Biochemist: What is the target?

Structural biologist: A C2H2-type domain-containing protein from Thermoprotei archaea, possibly just one domain of it. The binder is a nanobody.

Biochemist: Here is the target sequence: MQEVPEGVTEALRYLVVKVLAGDVVILYALKEYLIDGESPSTLSHKYRIGKFKLRGYIQRVVEKAGNYRVAQAIVRTAFSSLAALTPIVVKVPGGYYCTVCGRILTMNPERHVRLEHKDLVDRVVADCVKLAKRSKS

And the starting nanobody, numbered sequentially rather than by an antibody scheme: QVQLQESGGGLVQPGGSLRLSCAASGSTSSILAMGWYRQVPGKERELVATITRNGNTNFADSARGRFTISRGNAKNTVYLQMNNLKPEDTAVYYCWSLTRRNLYELTWGQGTQVTVSS

The predicted pose of the binder on its target:
């Protein structure tokens, strides 16, 4: 049986998809909220993120992790790996451009990453899980 | 920093051909994609063609089948070969690049005029 709870894998997957889809600023806001203890209002101002969007992001990660303390642990151990990821989707004139596909997307960037780059997502998630296991040793 | 210099625009008759060039200089190892947009006065800038670092290409419907895009590795130069030109292809053509630094950075050339007229 795996040593890593399923909720950890699913929270990592959610974060990996967010980062690959170009929503990188939210990763930094999440880290500062969960780890550094900054308020949602301060982070909303600092990163120019709607306060409800930020709270929704936090809630989603906590739900997938199972509780707040597990979400904190996930971010503490995975932040460096997630921050080192290169997003594959970027905003350009005319919409969102995927740097792997070489085209402007016709669907939501997160949906595109989940559906068209599932193998990449799975690989990055697996790498993050391996690093989490090593930190327990 | 990346700088882009376009060349190859001009006046051509309908059915003719032009080859646009875009030379990138500076921090070119960070370039992920390059390509071309065009703009007709009074209208929004539209994508014409792109090429990724890995060689994947894409074209606007209006350009598909008539234009090709290629990259010369040695000089970080991108070429847009435009064949069977039509009056509606008349526009300012802008080279564009996407680089990775801290976040993505978009860089634009100054543009080159293409005019298709009798």
């Amino acid at each position: 049986m795996q040593e890593v709870p399923e909720g950890v894998t699913e929270a990592l997957r959610y974060l990996v998809v967010k980062v690959l889809a170009g929503d990188v600023v939210i990763l930094y806001a999440l880290k500062e909220y969960l780890i550094d203890g900054e308020s949602p209002s301060t982070l909303s101002h600092k990163y120019r993120i709607g306060k409800f969007k930020l709270r929704g992001y936090i809630q989603r990660v906590v739900e997938k992790a199972g509780n707040y303390r597990v979400a904190q642990a996930i971010v503490r151990t995975a932040f460096s790996s997630l921050a080192a990821l290169t997003p594959i989707v970027v905003k350009v004139p005319g919409g969102y451009y995927c740097t792997v596909c070489g085209r402007i997307l016709t669907m939501n960037p997160e949906r595109h990453v989940r559906l068209e780059h599932k193998d990449l997502v799975d690989r990055v998630v697996a790498d993050c899980v391996k690093l989490a296991k090593r930190s327990k040793s | 920093q990346v700088q882009l210099q376009e060349s190859g625009g001009g006046l051509v008759q309908p059915g003719g051909s032009l080859r646009l060039s875009c030379a990138a200089s500076g921090s070119t190892s960070s370039i992920l994609a390059m390509g071309w947009y065009r703009q007709v006065p009074g209208k929004e800038r539209e994508l014409v063609a792109t090429i990724t670092r890995n060689g994947n290409t894409n074209f606007a419907d209006s350009a598909r089948g008539r234009f090709t895009i290629s990259r010369g590795n040695a000089k970080n130069t991108v070429y847009l070969q435009m064949n069977n030109l039509k009056p509606e292809d008349t526009a300012v053509y802008y080279c564009w690049s996407l680089t990775r630094r801290n976040l993505y950075e978009l860089t634009w050339g100054q543009g080159t005029q293409v005019t298709v007229s009798s």

Where is the site?

Structural biologist: It spans target residues Ala83 to Ile104, running from a helix end through loops and short strands. All structures and binding changes here are computational predictions, unconfirmed by measurement.

Biochemist: The first mutant changes the nanobody's CDR3: Trp96 to Tyr and Tyr104 to Asn. The original residues rest on the target's Tyr97 and Val90, respectively. Is it at least as good as the start?

Structural biologist: No, it is predicted to fall far short, with no reliable bound pose. Both mutations shrink aromatic side chains, but this pair alone cannot tell us which matters.

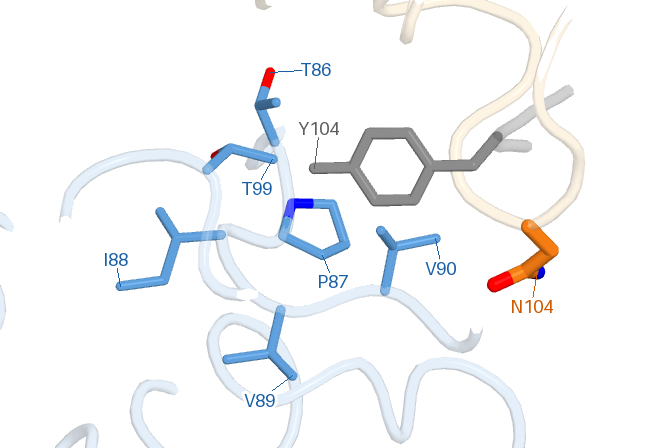
Tyr104 to Asn near target Thr86 to Val90 and Thr99, with the old side chain gray, the new one orange and target residues blue. Dashes in these pictures mark polar contacts in a single prediction; the text goes by what most predictions agree on, which may be fewer bonds.

Biochemist: The start remains the current lead. Its CDR3 Leu98 sits against target Val90. Does binding drop with Leu98 to Met?

Structural biologist: Yes, predicted binding drops sharply, and the placement becomes uncertain. Methionine is also hydrophobic, so its longer, unbranched shape may be the problem.

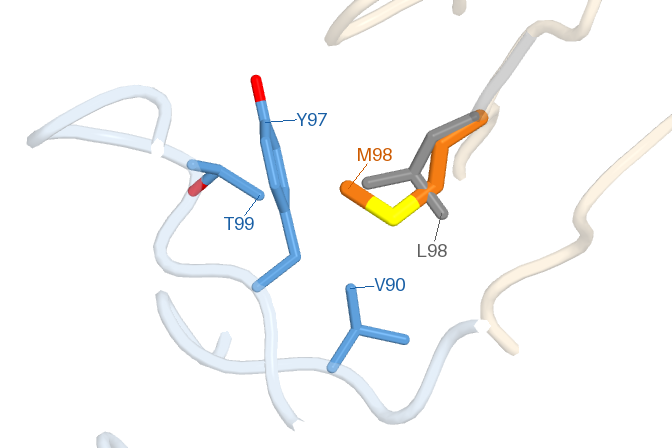
Leu98 to Met, overlaid on the earlier pose, with target Val90, Tyr97 and Thr99.

Biochemist: In CDR2, Asn56 hydrogen-bonds to the backbone of target Val100. Does Asn56 to Thr raise, lower or preserve binding?

Structural biologist: It roughly preserves it in the prediction, so the lead stays. Threonine only grazes Val100 and Cys101, suggesting that the hydrogen bond is dispensable.

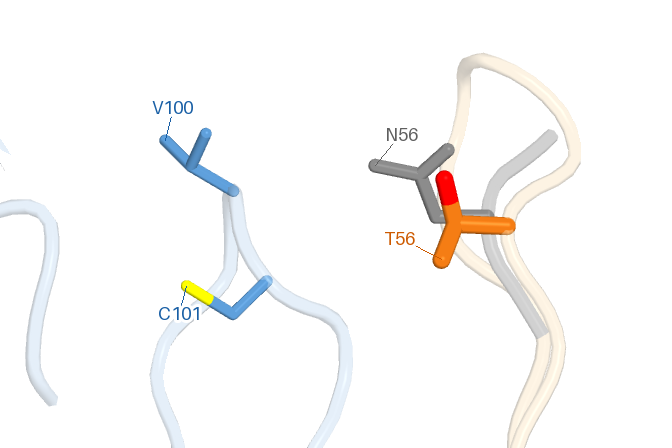
Asn56 to Thr beside target Val100 and Cys101.

Biochemist: Take Trp96 to Tyr alone, replacing the ring against target Tyr97. Does that measure up to the current lead?

Structural biologist: No, it is computed to be far weaker, without a dependable pose. This mutation is enough to account for the earlier pair's loss. Tryptophan's broad double ring probably covers surface that tyrosine cannot.

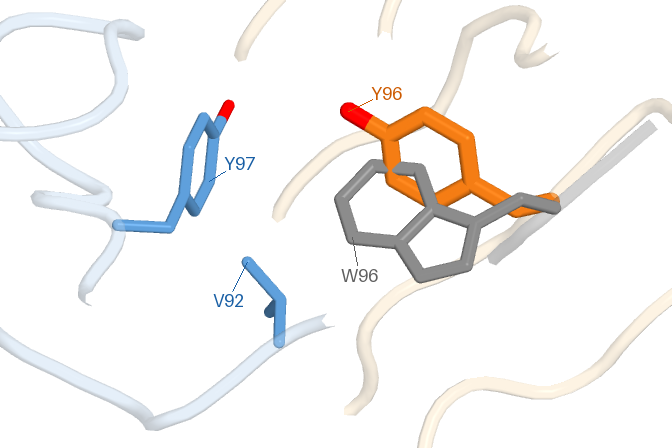
Trp96 to Tyr with target Val92 and Tyr97.

Biochemist: CDR3 Arg100 leans on target Thr86 and hydrogen-bonds to it. Does Arg100 to Gln weaken binding?

Structural biologist: No, modelled binding holds about steady, and the lead is unchanged. Glutamine keeps the packing without the hydrogen bond, so neither that bond nor the positive charge seems essential.

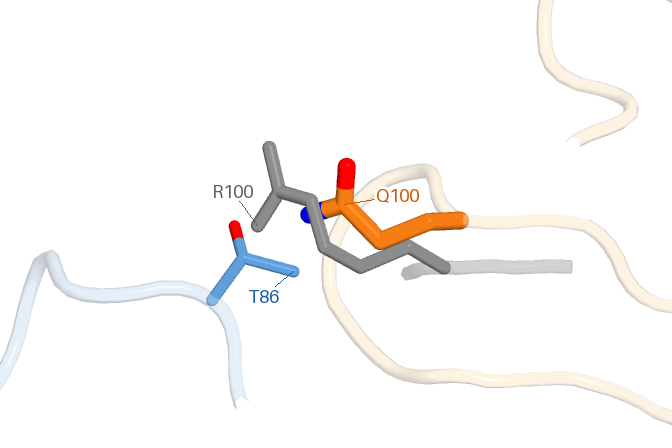
Arg100 to Gln next to target Thr86.

Biochemist: CDR2 Thr50 packs against target Tyr97 and hydrogen-bonds to both it and the Gly102 backbone. Which way does binding go with Thr50 to Val plus Arg100 to Thr, at the Thr86 contact?

Structural biologist: Steeply down, by prediction, with no convincing pose. Valine has threonine's shape but lacks its hydroxyl. Since position 100 tolerates glutamine, I suspect the lost hydrogen bonds at 50, though neither mutation is isolated.

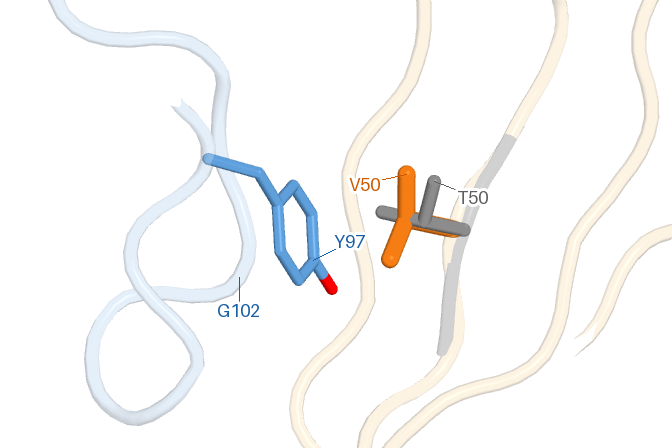
Thr50 to Val, overlaid on the earlier pose, with target Tyr97 and Gly102.

Biochemist: Does Thr50 to Glu, alone at that Tyr97 and Gly102 contact, at least equal the current lead?

Structural biologist: No, it is expected to bind much worse and has no trustworthy placement. Glutamate is longer, charged and normally unable to donate a hydrogen bond. Like valine, it probably cannot replace a small hydroxyl here.

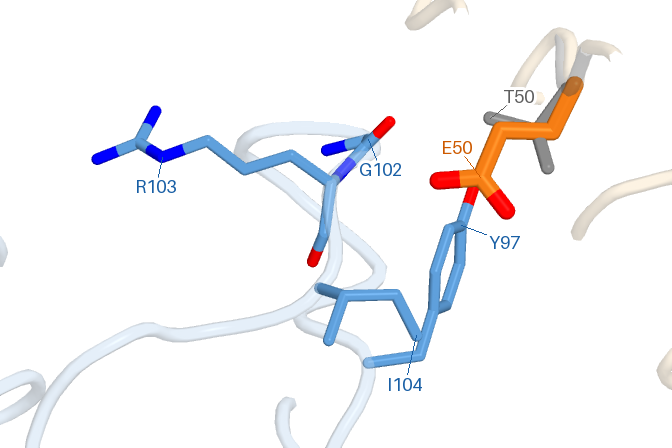
Thr50 to Glu, overlaid on the earlier pose, with target Tyr97 and Gly102 to Ile104.

Biochemist: Back to the nanobody's Tyr104, lying on target Val90. Does binding fall with Tyr104 to Asp?

Structural biologist: No, it is predicted to stay about level, so the lead stands. Aspartate makes no lasting contact with the target, which suggests the tyrosine contributes little.

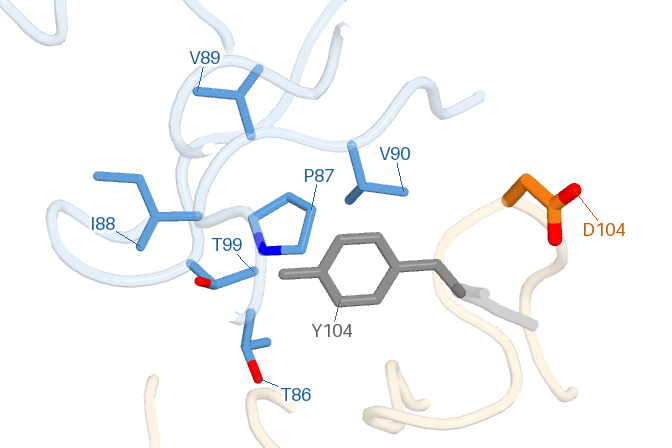
Tyr104 to Asp near target Thr86 to Val90 and Thr99.

Biochemist: What about Arg100 to Gly with Tyr104 to Leu, at the contacts with target Thr86 and Val90? Up, down or unchanged?

Structural biologist: Predicted binding rises, making this the current lead. Leu104 packs against Val90, while Gly100 just brushes Thr86. Two new hydrogen bonds appear: the nanobody's Arg101 backbone to Thr86, and its Asn102 to the target's Ala83 backbone. Glycine may let the loop settle, and leucine may suit the hydrophobic valine, but I cannot divide the credit.

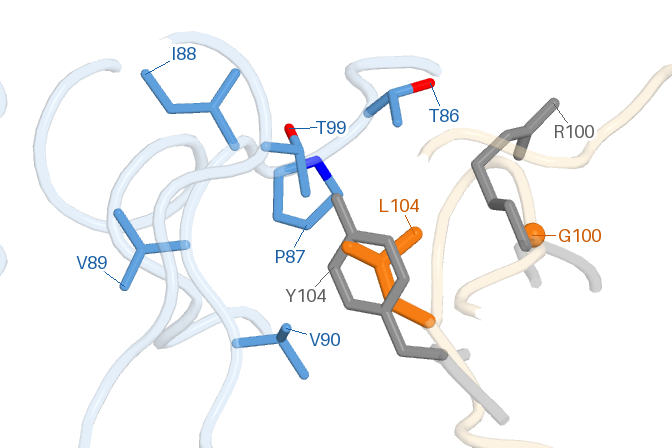
Tyr104 to Leu and Arg100 to Gly with target Thr86 to Val90 and Thr99.

Biochemist: On that background, CDR3 Asn102 has its bond to the Ala83 backbone. Does Asn102 to Thr match the current lead?

Structural biologist: Yes, it surpasses it in the prediction and is carried forward. Thr102 nestles against target Ala84, and the nanobody's Arg101 gains a hydrogen bond to that alanine's backbone. Threonine's methyl group plausibly suits this small nonpolar patch at the helix end.

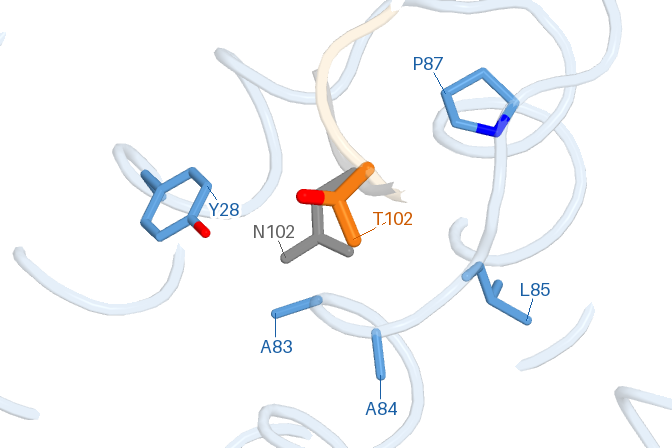
Asn102 to Thr with target Tyr28, Ala83 to Leu85 and Pro87.

Biochemist: CDR1 Ala33 touches target Tyr97, and Leu98 now contacts Val90, Tyr97 and Thr99. Does binding drop with Ala33 to Pro plus Leu98 to Glu?

Structural biologist: Yes, the computed drop is large, and no pose is credible. Proline could distort the backbone, and glutamate would bring charge into a largely hydrophobic contact. Either could be responsible.

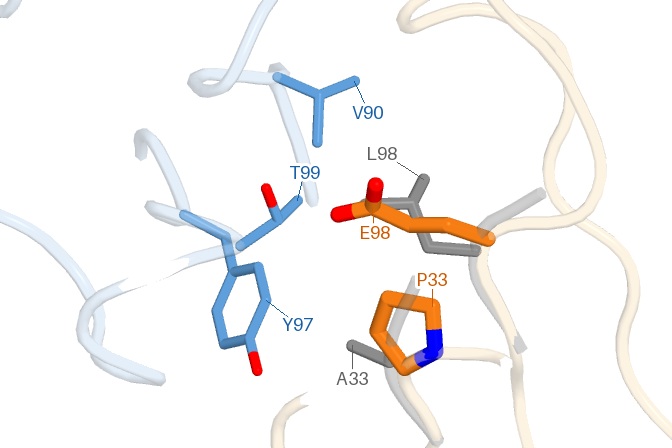
Leu98 to Glu and Ala33 to Pro, overlaid on the earlier pose, with target Val90, Tyr97 and Thr99.

Biochemist: CDR2 Asn58 lies against target Arg103. Does Asn58 to Tyr strengthen, weaken or maintain binding?

Structural biologist: It greatly weakens predicted binding, leaving the pose unresolved. Tyrosine often pairs well with arginine, but the ring may be too bulky here.

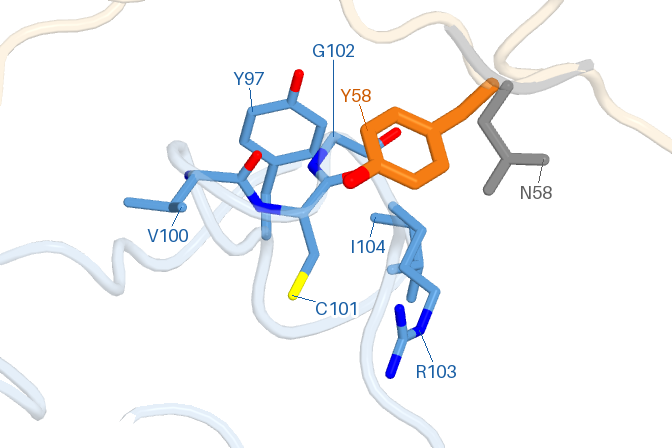
Asn58 to Tyr, overlaid on the earlier pose, with target Tyr97 and Val100 to Ile104.

Biochemist: CDR3 Arg101 bonds to the target's Ala84 backbone and, through its own backbone, to Thr86. Does Arg101 to Thr keep up with the current lead?

Structural biologist: No, it falls short in the prediction. The Thr86 bond survives but the Ala84 bond goes, presumably because threonine lacks the reach.

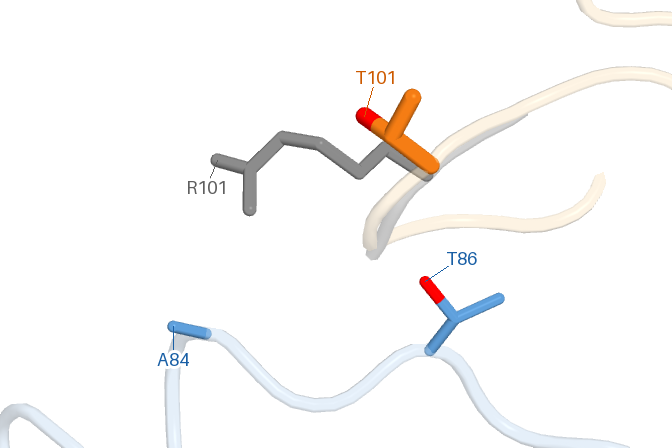
Arg101 to Thr with target Ala84 and Thr86.

Biochemist: Leu98 still meets target Val90, Tyr97 and Thr99. Does Leu98 to Val cost any binding?

Structural biologist: No, modelled binding climbs, and this becomes the current lead. Valine keeps all three contacts, and the nanobody's Leu106 now reaches Val90. Given the methionine result, a compact side chain probably lets the surfaces fit more closely. Arg101 loses its Ala84 bond, so that bond is apparently not indispensable and may not fully explain the loss with Thr101.

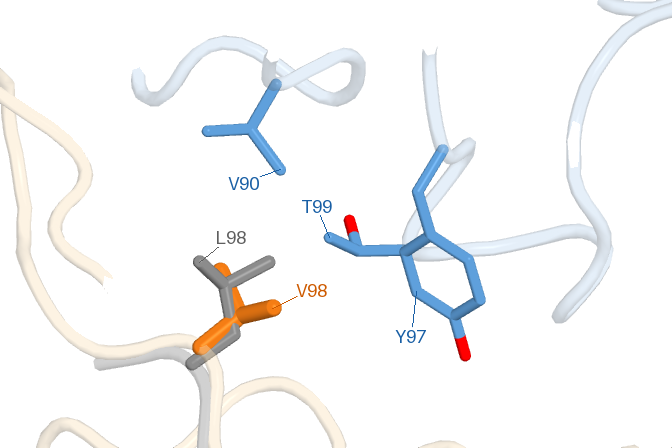
Leu98 to Val with target Val90, Tyr97 and Thr99.

Biochemist: CDR2 Thr52 rests on target Thr99. Does Thr52 to Ile raise, lower or preserve binding?

Structural biologist: Expected binding is about the same, so the lead keeps threonine. Isoleucine contacts target Gly102 instead, while Asn56 loses its bond to Val100 and Asn58 its contact with Arg103. The new packing may offset those losses.

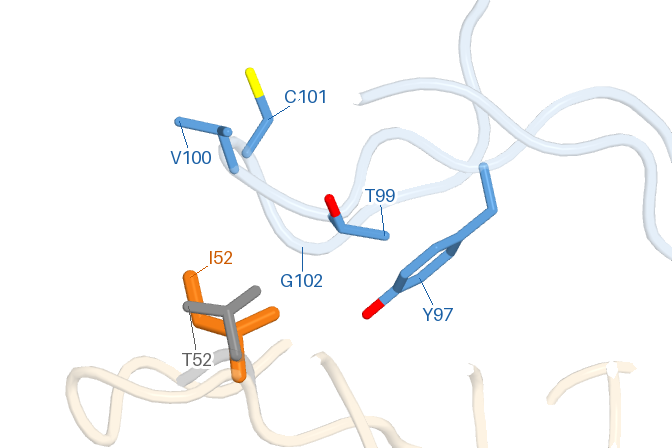
Thr52 to Ile with target Tyr97 and Thr99 to Gly102.

Biochemist: Which design is best overall?

Structural biologist: The one combining Leu98 to Val, Arg100 to Gly, Asn102 to Thr and Tyr104 to Leu. It is predicted to bind far better than the start, with a confidently modelled interface.

Its sequence is: QVQLQESGGGLVQPGGSLRLSCAASGSTSSILAMGWYRQVPGKERELVATITRNGNTNFADSARGRFTISRGNAKNTVYLQMNNLKPEDTAVYYCWSVTGRTLLELTWGQGTQVTVSS

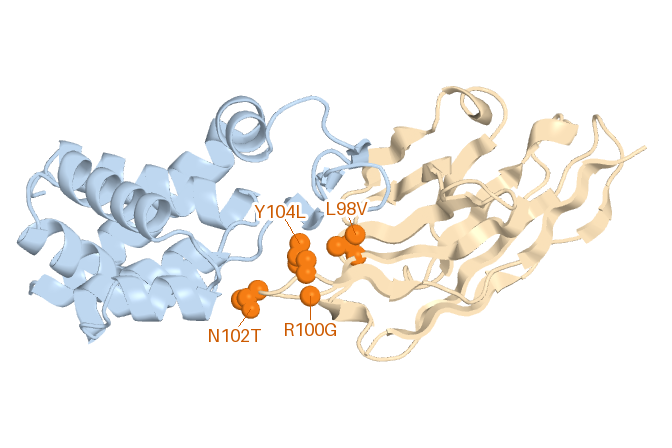
The final complex, with the target pale blue, the nanobody pale orange and the changed side chains as orange spheres.

Biochemist: So what does this target want from a binder?

Structural biologist: The predictions favor close packing around its Val90, Val92 and Tyr97. On the nanobody, that means broad Trp96, compact hydrophobic Val98 and the hydroxyl of Thr50, supported by Ala33 and Leu106, with framework Tyr37 and Trp108 against target Pro93. Toward the target's helix end, they favor Gly100 together with Leu104, a long arginine at 101 and a small threonine at 102. Positions 52 and 56 appear more forgiving. They argue against a smaller ring at 96, a long side chain at 98, replacing Thr50, shortening Arg101 or putting a bulky ring at 58.